# Substitutions in an antibody Fv against an Araneidae RNase H type-1 domain-containing protein

Target, an RNase H type-1 domain-containing protein from Araneidae: MLLHESDLNNVSVQFFDFFTFPPWDIPQFSFLNPFSGFDKSSTAPITFQQLFHHHRYQYSSFVPIFTDGSKSDGHVGCGVVFPSDTLSYRLYTCCSVFTAELVAIFYALQEILPSNQRNFIIYTDSMSALETLSHYDNRIHPVALEILSVLQFLRNKGFNIIFCWVPSHVGISGNETADIIARFASNFSQEHFLTAILKSF

Starting Fv, with VH and VL each numbered sequentially: VH: EVQLLESGGGLVQPGGSLRLSCAASGFTFRDFEMNWVRQAPGKGLEWVSSIIPFLSRTYYADSLKGRFTISRDNSKNTLYLQMNSLRAEDTAVYYCAREYKGSLDIWGQGTLVTVSS VL: QSVLTQPPSASGTPGQRVTISCTGTSSNFGASDEVSWYQQLPGTAPKLLIYGNNKRPSGVPNRFSGSKSGTSASLAISGLRSEDFADYYCGTRLPSLNVYVFGGGTRLEIK

Computed backbone of the complex, before any changes:
Amino acid sequence: MLLHESDLNNVSVQFFDFFTFPPWDIPQFSFLNPFSGFDKSSTAPITFQQLFHHHRYQYSSFVPIFTDGSKSDGHVGCGVVFPSDTLSYRLYTCCSVFTAELVAIFYALQEILPSNQRNFIIYTDSMSALETLSHYDNRIHPVALEILSVLQFLRNKGFNIIFCWVPSHVGISGNETADIIARFASNFSQEHFLTAILKSF
Amino acid sequence: EVQLLESGGGLVQPGGSLRLSCAASGFTFRDFEMNWVRQAPGKGLEWVSSIIPFLSRTYYADSLKGRFTISRDNSKNTLYLQMNSLRAEDTAVYYCAREYKGSLDIWGQGTLVTVSS
Amino acid sequence: QSVLTQPPSASGTPGQRVTISCTGTSSNFGASDEVSWYQQLPGTAPKLLIYGNNKRPSGVPNRFSGSKSGTSASLAISGLRSEDFADYYCGTRLPSLNVYVFGGGTRLEIK
Repeated sequence: MLLHESDLNNVSVQFFDFFTFPPWDIPQFSFLNPFSGFDKSSTAPITFQQLFHHHRYQYSSFVPIFTDGSKSDGHVGCGVVFPSDTLSYRLYTCCSVFTAELVAIFYALQEILPSNQRNFIIYTDSMSALETLSHYDNRIHPVALEILSVLQFLRNKGFNIIFCWVPSHVGISGNETADIIARFASNFSQEHFLTAILKSF
Repeated sequence: EVQLLESGGGLVQPGGSLRLSCAASGFTFRDFEMNWVRQAPGKGLEWVSSIIPFLSRTYYADSLKGRFTISRDNSKNTLYLQMNSLRAEDTAVYYCAREYKGSLDIWGQGTLVTVSS
Repeated sequence: QSVLTQPPSASGTPGQRVTISCTGTSSNFGASDEVSWYQQLPGTAPKLLIYGNNKRPSGVPNRFSGSKSGTSASLAISGLRSEDFADYYCGTRLPSLNVYVFGGGTRLEIK
């Protein structure tokens, strides 16, 4: 009950039903890591940029989307970078950076839905978000549950969506742009609030 | 096993209102777009409306906008069609259908709506 | 005018092959749009017969086949049987997003 505020100026609130996936319909999730075997502390940023460029060549038919979440001094934002557009929101101050990372992914999926393109790859520097999506159980983070539900729907619509980890702060421009707009969004005057109502609370 | 069952059809006067329901079973309802398709007596199939399971995004045939409202309740595995300001030309069998990869792969048996004075 | 045009009728004899055409006549329907086919037996609901231009759902016999070239699609039924007497509809999702259209239907008679 303490998670509800029903009368906030210019606040967008998203509510989701509780559910569990039936055993035969548990989402399959995997992600790519083309940087496996390279240590950030011992590898030059240009090497990561070259690895990313090679990866993009292999996946040139996939539309790239970058996502990031940011929290500083209780201000929370998320950002989504598409080839020709950006999307960013300020989130409610009680959201963790981990929640912001997941919310960015959720908003990316919302923008995929009306697209006439079918092949997408979503980049995040949050290994925690990718691991959470990879290990569904009945205690999963509420936003991650919603992401998995949307992914099941998009699969049934004929979308092909791949996730890929990228290292932060090594000059991968889409990821750095997502970080910048997420930080900038935390200073917006209007909050967007994503709330899941969980019966198991 | 996979089933769709429409209900709520009947006789109604022009200008009247009617609410159709479609009960779904045997599949994960929230994973799919749902559609209404109608067929007037002796005529072909006409798509009416669709709704996706998330964000309540809805789409309508141009001739029907403003009079019909599609909705769904994922917790009850139920699809709805609210029909207002009914006209004689709305007389048809109304089918509920599940969308899968661009086609309507599962259909109900339909419910008849008759609009007549 | 309809986006998808079908002949109003077709006929064949048992054992023969028949084709039913579905032609896009609107600039909104292009070569990349996929066609599905539906069979409607007398007094019953439609049933998906072909999806993705040429793919059969489980339980649909391989004597039903589909093809598409440019803006023209075809349903072929080989080895015609008396139970194939039905109305056949083509359908597609238009590029204008989440708008479905059906052809006018083709009544297949088995003589």

All structures and binding effects here are model predictions, so experiments might show something different.

## Variant 1: VH L55R/VL R93Y

Problem: VH L55 in CDR-H2 rests against target Q110, and VL R93 in CDR-L3 lies near the like-charged target K157. Suppose both substitutions are present. Would the Fv become a poorer binder?

Solution: No, it is predicted to be a better one, and it becomes the incumbent, the best design so far and the basis for subsequent substitutions. VH R55 only grazes target Q14 and Q110, as VL Y93 does target R118 and K157. VH E33 gains packing against target K157, and VH R57 against target P114. Relief of charge repulsion may contribute, but neither substitution is tested alone.

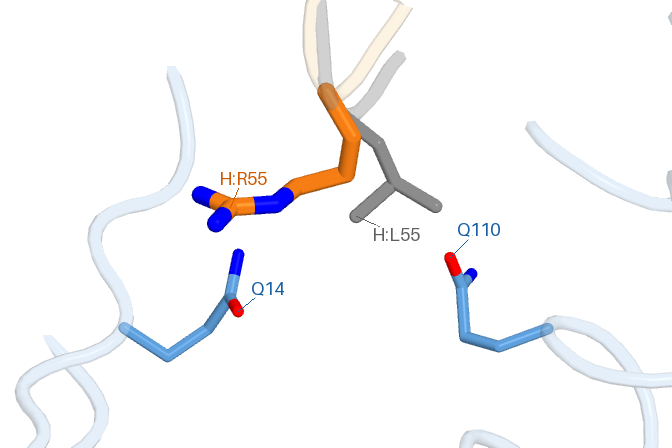
VH L55R beside target Q14 and Q110, with the old side chain gray, the new one orange and target residues blue. Dashes in these pictures mark polar contacts in a single prediction; the discussion ignores those that don't recur across predictions.

## Variant 2: VH F32Y

Problem: VH F32 in CDR-H1 lies against target N156. Is F32Y likely to harm binding?

Solution: No, it is predicted to be neutral, and the incumbent stays. Tyrosine keeps the same contact, suggesting that the ring does the work and the hydroxyl adds little.

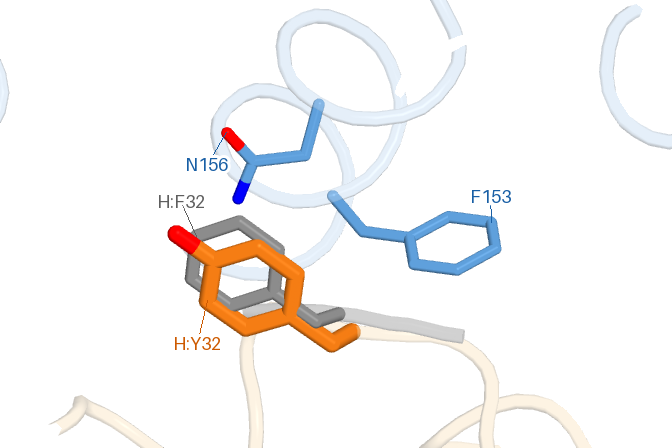
VH F32Y beside target F153 and N156.

## Variant 3: VH T28N/R30L/Y100N

Problem: In CDR-H1, VH T28 hydrogen-bonds to target D25 and VH R30 leans on target F19. In CDR-H3, VH Y100 meets target N156. Is this variant predicted to bind more strongly?

Solution: No, it is predicted to bind far more weakly and is dropped. The Fv cannot be placed reliably on the target, so new contacts are unknown. Disturbing three contacts together may be too much, but no single substitution can be blamed.

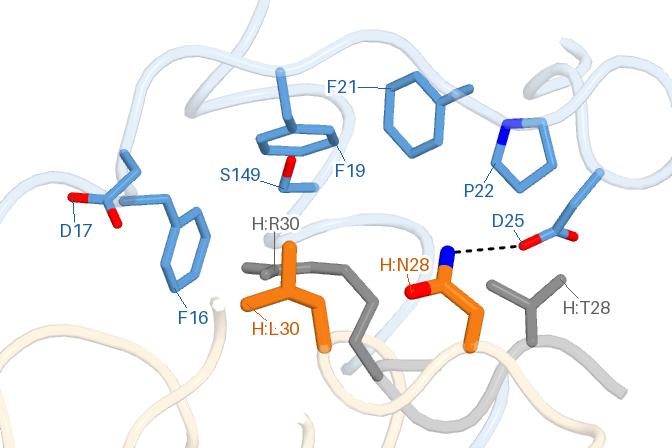
VH T28N/R30L with target residues including F19, P22 and D25.

## Variant 4: VH F54H

Problem: VH F54 in CDR-H2 nestles against target L113, V150 and F153. How does F54H alter recognition of the target?

Solution: Predicted recognition worsens sharply, and the incumbent stays. Histidine contacts target S149, V150 and F153 but no longer L113. In this setting, the smaller, more polar ring probably covers the hydrophobic helical patch less well.

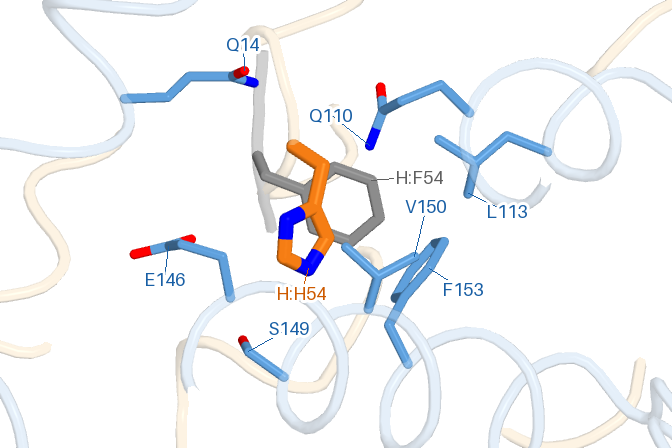
VH F54H with target residues including L113, S149, V150 and F153.

## Variant 5: VH G102D

Problem: VH G102 in CDR-H3 only just reaches target K157. How does G102D look for binding?

Solution: Poor: modelled binding deteriorates, and the variant is set aside. The aspartate forms salt bridges with target R118 and K157, but VH E33 and E99 lose their packing against that lysine. The new charge pairs may not repay the lost packing and the cost of desolvating a carboxylate here.

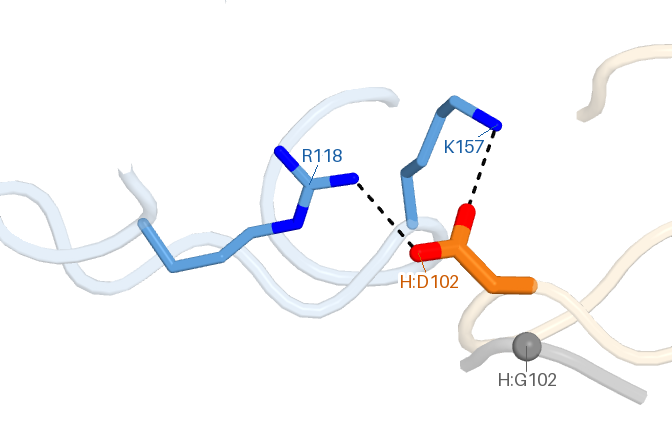
VH G102D beside target R118 and K157.

## Variant 6: VH R30W/R57Y

Problem: VH R30 contacts target F19, while VH R57 in CDR-H2 hydrogen-bonds to the backbone of target Q110 and rests on target P114. Does this pair of substitutions hurt or help binding?

Solution: It hurts predicted binding, so both arginines stay. VH W30 lies against target F16 and F19, and VH Y57 against target L113 and P114. The added hydrophobic contact may not replace what the arginines supply, including that backbone hydrogen bond.

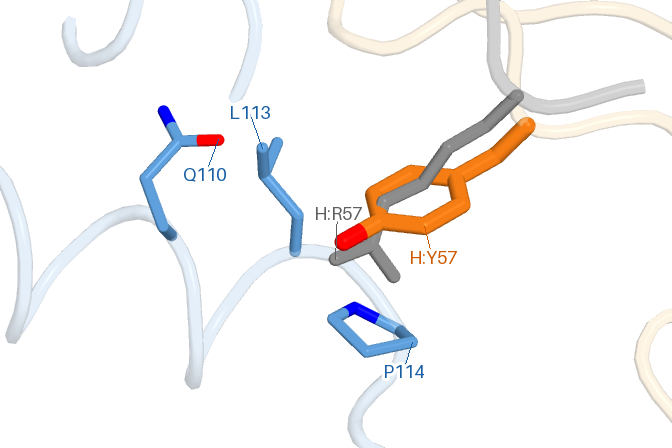
VH R57Y beside target Q110, L113 and P114.

## Variant 7: VH R30L/E33R

Problem: VH R30 meets target F19. VH E33 in CDR-H1 presses against target F153 and K157, forming a salt bridge with the latter. With R30L/E33R present, would the Fv become a poorer binder?

Solution: Yes, a far poorer one by prediction, and the incumbent stays. No dependable binding geometry emerges. Replacing an acidic partner of target K157 with a positive charge is a plausible cause, although VH R30L may also contribute.

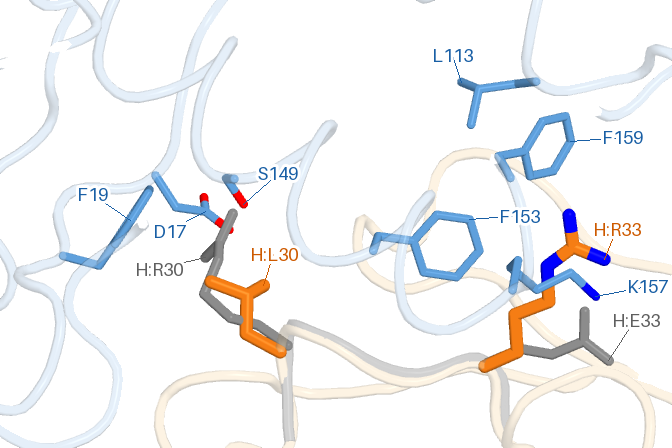
VH R30L/E33R laid onto the incumbent's pose, with target residues including F19, F153 and K157.

## Variant 8: VH R30S/R55K

Problem: VH R30 rests on target F19, and VH R55 brushes target Q14 and Q110. Is R30S/R55K likely to be harmful?

Solution: Yes, it is predicted to be very harmful and is discarded. VH S30 scarcely reaches target F19, and VH K55 only skims target F106, Y107 and Q110. The Fv shifts, losing some packing against target K157 and P114. Serine may be too short to support this edge, though its effect is not isolated.

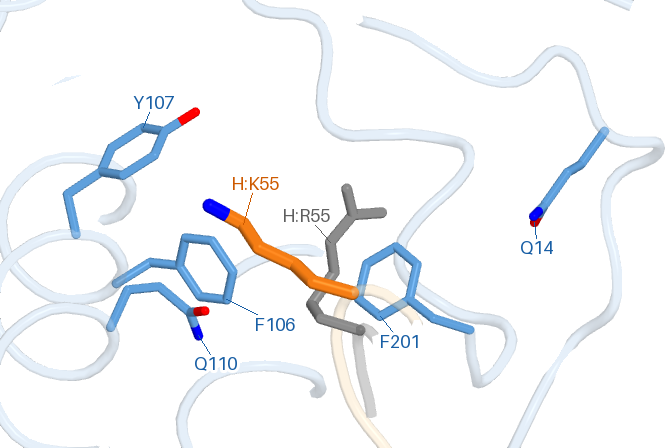
VH R55K with target residues including F106, Y107 and Q110.

## Variant 9: VH F32Y/R55Q

Problem: VH F32 contacts target N156, while VH R55 makes only glancing contact with target Q14 and Q110. Is this variant predicted to bind more strongly?

Solution: No, its computed binding is comparable, and the incumbent stays. VH Y32 keeps the contact with target N156, and VH Q55 packs against and hydrogen-bonds to target Q110. That bond may merely replace bonds to water.

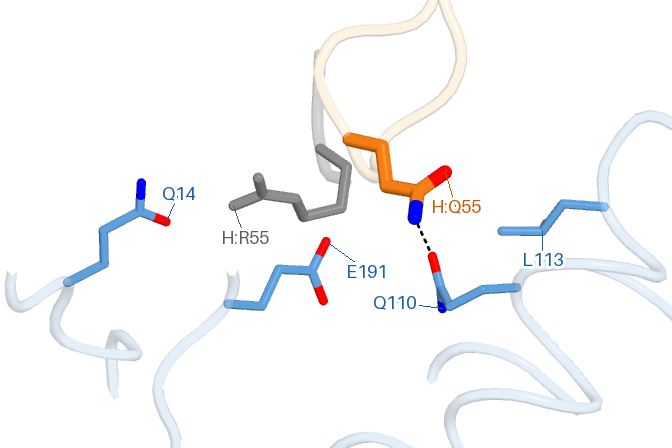
VH R55Q with target residues including Q14, Q110 and L113.

## Variant 10: VH R30Q/VL Y93I

Problem: VH R30 lies on target F19, and VL Y93 lightly touches target R118 and K157. How do these substitutions alter recognition?

Solution: Modelled recognition worsens greatly, so neither is kept. VH Q30 only brushes target F19, T20 and F21, and VL I93 grazes target K157. VH E33 and R57 lose packing too, but they also do so in the neutral variant 2. The loosened contact with target F19 or the missing tyrosine ring is therefore a likelier cause.

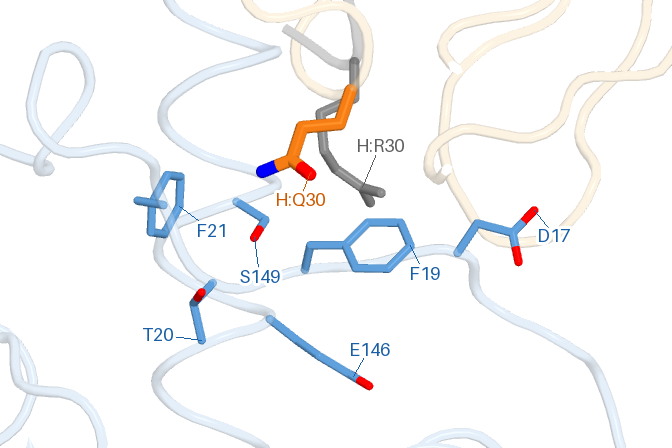
VH R30Q with target residues including F19, T20 and F21.

## Variant 11: VL P95R

Problem: VL P95 in CDR-L3 sits against target N116. How does P95R look for binding?

Solution: Promising: predicted binding improves, and this variant becomes the incumbent. Arginine lies against both target N116 and R118. VL N98 gains packing against target P114, and VH K101 against target G158. Broader contact with these target loops apparently outweighs the repulsion between the two arginines.

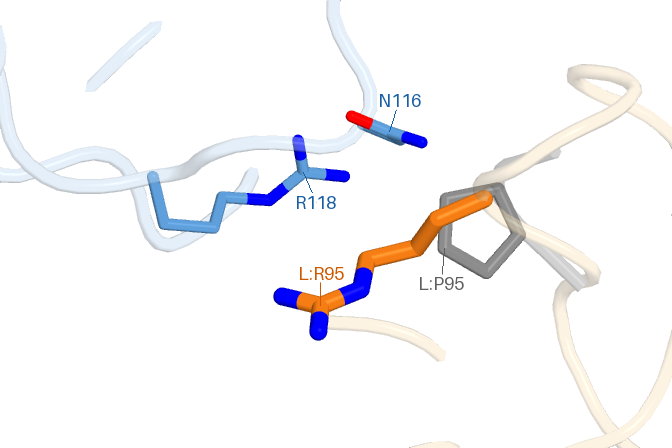
VL P95R beside target N116 and R118.

## Variant 12: VH T28N/E99Q

Problem: VH T28 now skims target P22, W24 and D25. VH E99 in CDR-H3 packs against target K157 and forms a salt bridge with it. Does T28N/E99Q hurt or help?

Solution: It hurts computed binding badly, and the incumbent stays. VH N28 grazes target F21 and P22, while VH Q99 has no lasting target contact. Glutamine resembles glutamate in shape but lacks its charge, so the lost salt bridge is the leading suspect, though T28N may share the cost.

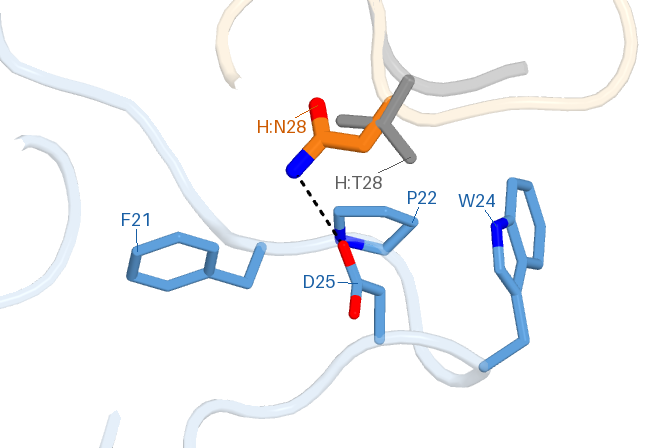
VH T28N beside target F21, P22, W24 and D25.

## Variant 13: VH I52Y/F54H/G102D

Problem: VH I52 in CDR-H2 contacts target L113 and F153. VH F54 now covers target E146, S149, V150 and F153, and VH G102 has no stable contact. Suppose all three substitutions are present. Would the Fv become a poorer binder?

Solution: No, it is predicted to be a better one, and it becomes the incumbent. VH Y52 hydrogen-bonds to the backbone of target L113 and packs against target L113, F153 and K157. VH H54 hydrogen-bonds to target S149 while retaining target V150 and F153. VH D102 forms salt bridges with target R118 and K157, and VH R55 now reaches target F106 and pairs with target E146.

VH F54H and G102D each lower predicted binding alone in an earlier incumbent, so context matters. The larger VH Y52 may supply the packing that lets these polar groups pay off, but it is not tested alone, and VL R95 is also present now.

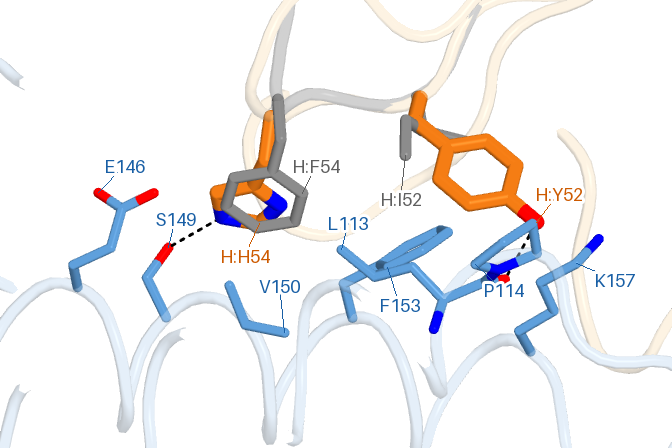
VH I52Y/F54H with target residues including L113, S149, F153 and K157.

## Variant 14: VL R95W

Problem: VL R95 lies against target N116 and the like-charged target R118. Is R95W likely to harm binding?

Solution: Yes, it is predicted to be harmful, and arginine stays. Tryptophan keeps both contacts and adds target F159, but VL N98 loses its packing against target P114. The rigid ring may unsettle CDR-L3 enough to outweigh the relief of charge repulsion.

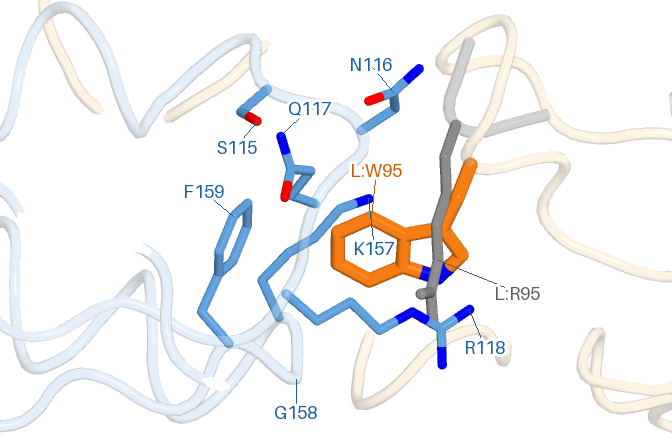
VL R95W with target residues including N116, R118 and F159.

## Variant 15: VH Y52A/VL N98F

Problem: VH Y52 contacts target L113, F153 and K157, and VL N98 in CDR-L3 contacts target P114. They hydrogen-bond to the target backbone at L113 and P114, respectively. Is this variant predicted to bind more strongly?

Solution: No, its predicted binding is far weaker, and it is dropped. There is no trustworthy model of its contacts. Neither new side chain can form those hydrogen bonds, and alanine offers little packing, so either substitution could be responsible.

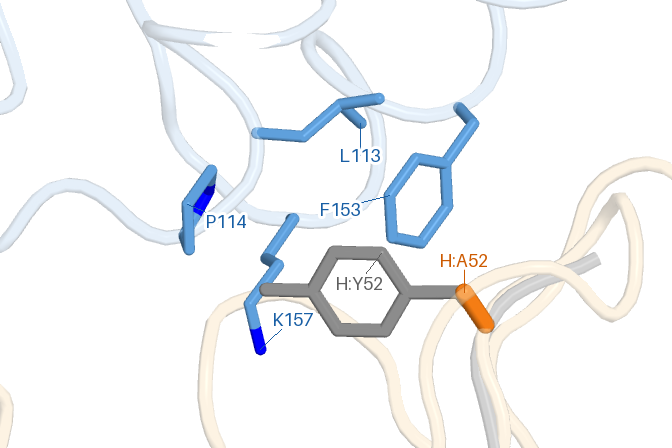
VH Y52A laid onto the incumbent's pose, with target L113, P114, F153 and K157.

## Variant 16: VH R30N

Problem: VH R30 still leans on target F19. How does R30N alter recognition?

Solution: Predicted recognition worsens, and the incumbent stays. Asparagine maintains contact with target F19, but VH R55 loses its salt bridge to target E146 and a hydrogen bond to the backbone of target F15. This suggests that VH R30 also helps seat neighbouring parts of the interface.

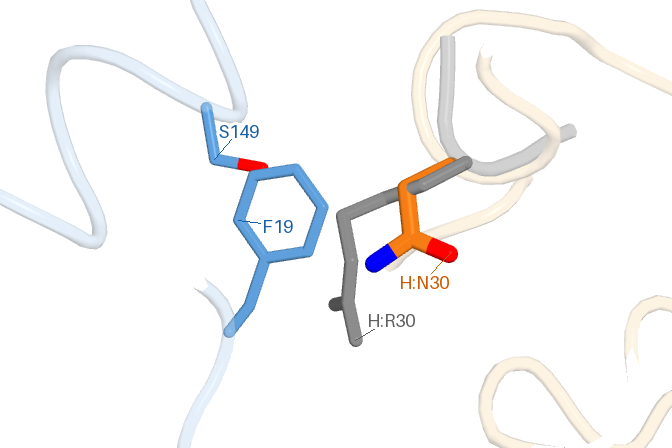
VH R30N beside target F19 and S149.

## The resulting design

Variant 13 is the overall best, carrying VH I52Y/F54H/L55R/G102D and VL R93Y/P95R. It is predicted to bind far better than the starting Fv, and its interface is modelled with confidence.

Final Fv: VH: EVQLLESGGGLVQPGGSLRLSCAASGFTFRDFEMNWVRQAPGKGLEWVSSIYPHRSRTYYADSLKGRFTISRDNSKNTLYLQMNSLRAEDTAVYYCAREYKDSLDIWGQGTLVTVSS VL: QSVLTQPPSASGTPGQRVTISCTGTSSNFGASDEVSWYQQLPGTAPKLLIYGNNKRPSGVPNRFSGSKSGTSASLAISGLRSEDFADYYCGTYLRSLNVYVFGGGTRLEIK

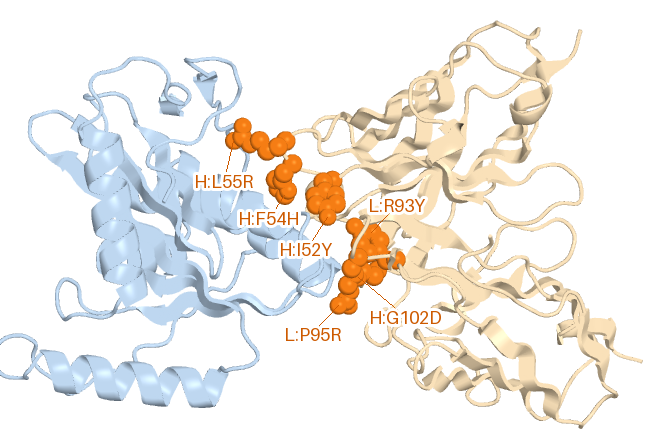
The whole final complex, with the target pale blue, the Fv pale orange and side chains that differ from the start as orange spheres.

## What this target wants from a binder

The predictions favor acidic side chains around target K157, supplied by VH E33 and E99, with neutral VL Y93 nearby. They also favor covering target L113, V150 and F153 with rings that can hydrogen-bond, as VH Y52 and H54 do. VH H54 and the additional acid VH D102 are favored only as part of the combination that includes VH Y52.

Around this core, the preferred design places arginines at VH 30 against target F19, VH 55 by target E146, VH 57 by target Q110, and VL 95 along target N116 and R118. VL N98 bonds to the target backbone. Aromatic VH F32 and Y100 flank target N156, with tyrosine also tolerated at VH 32.

The predictions argue against replacing VH R30 or putting tryptophan at VL 95. Combined substitutions also warn against removing the acids near target K157 or the side chains that bond to the target backbone. An added salt bridge or a larger ring is not enough to improve predicted binding, so each should be judged together with its neighbours.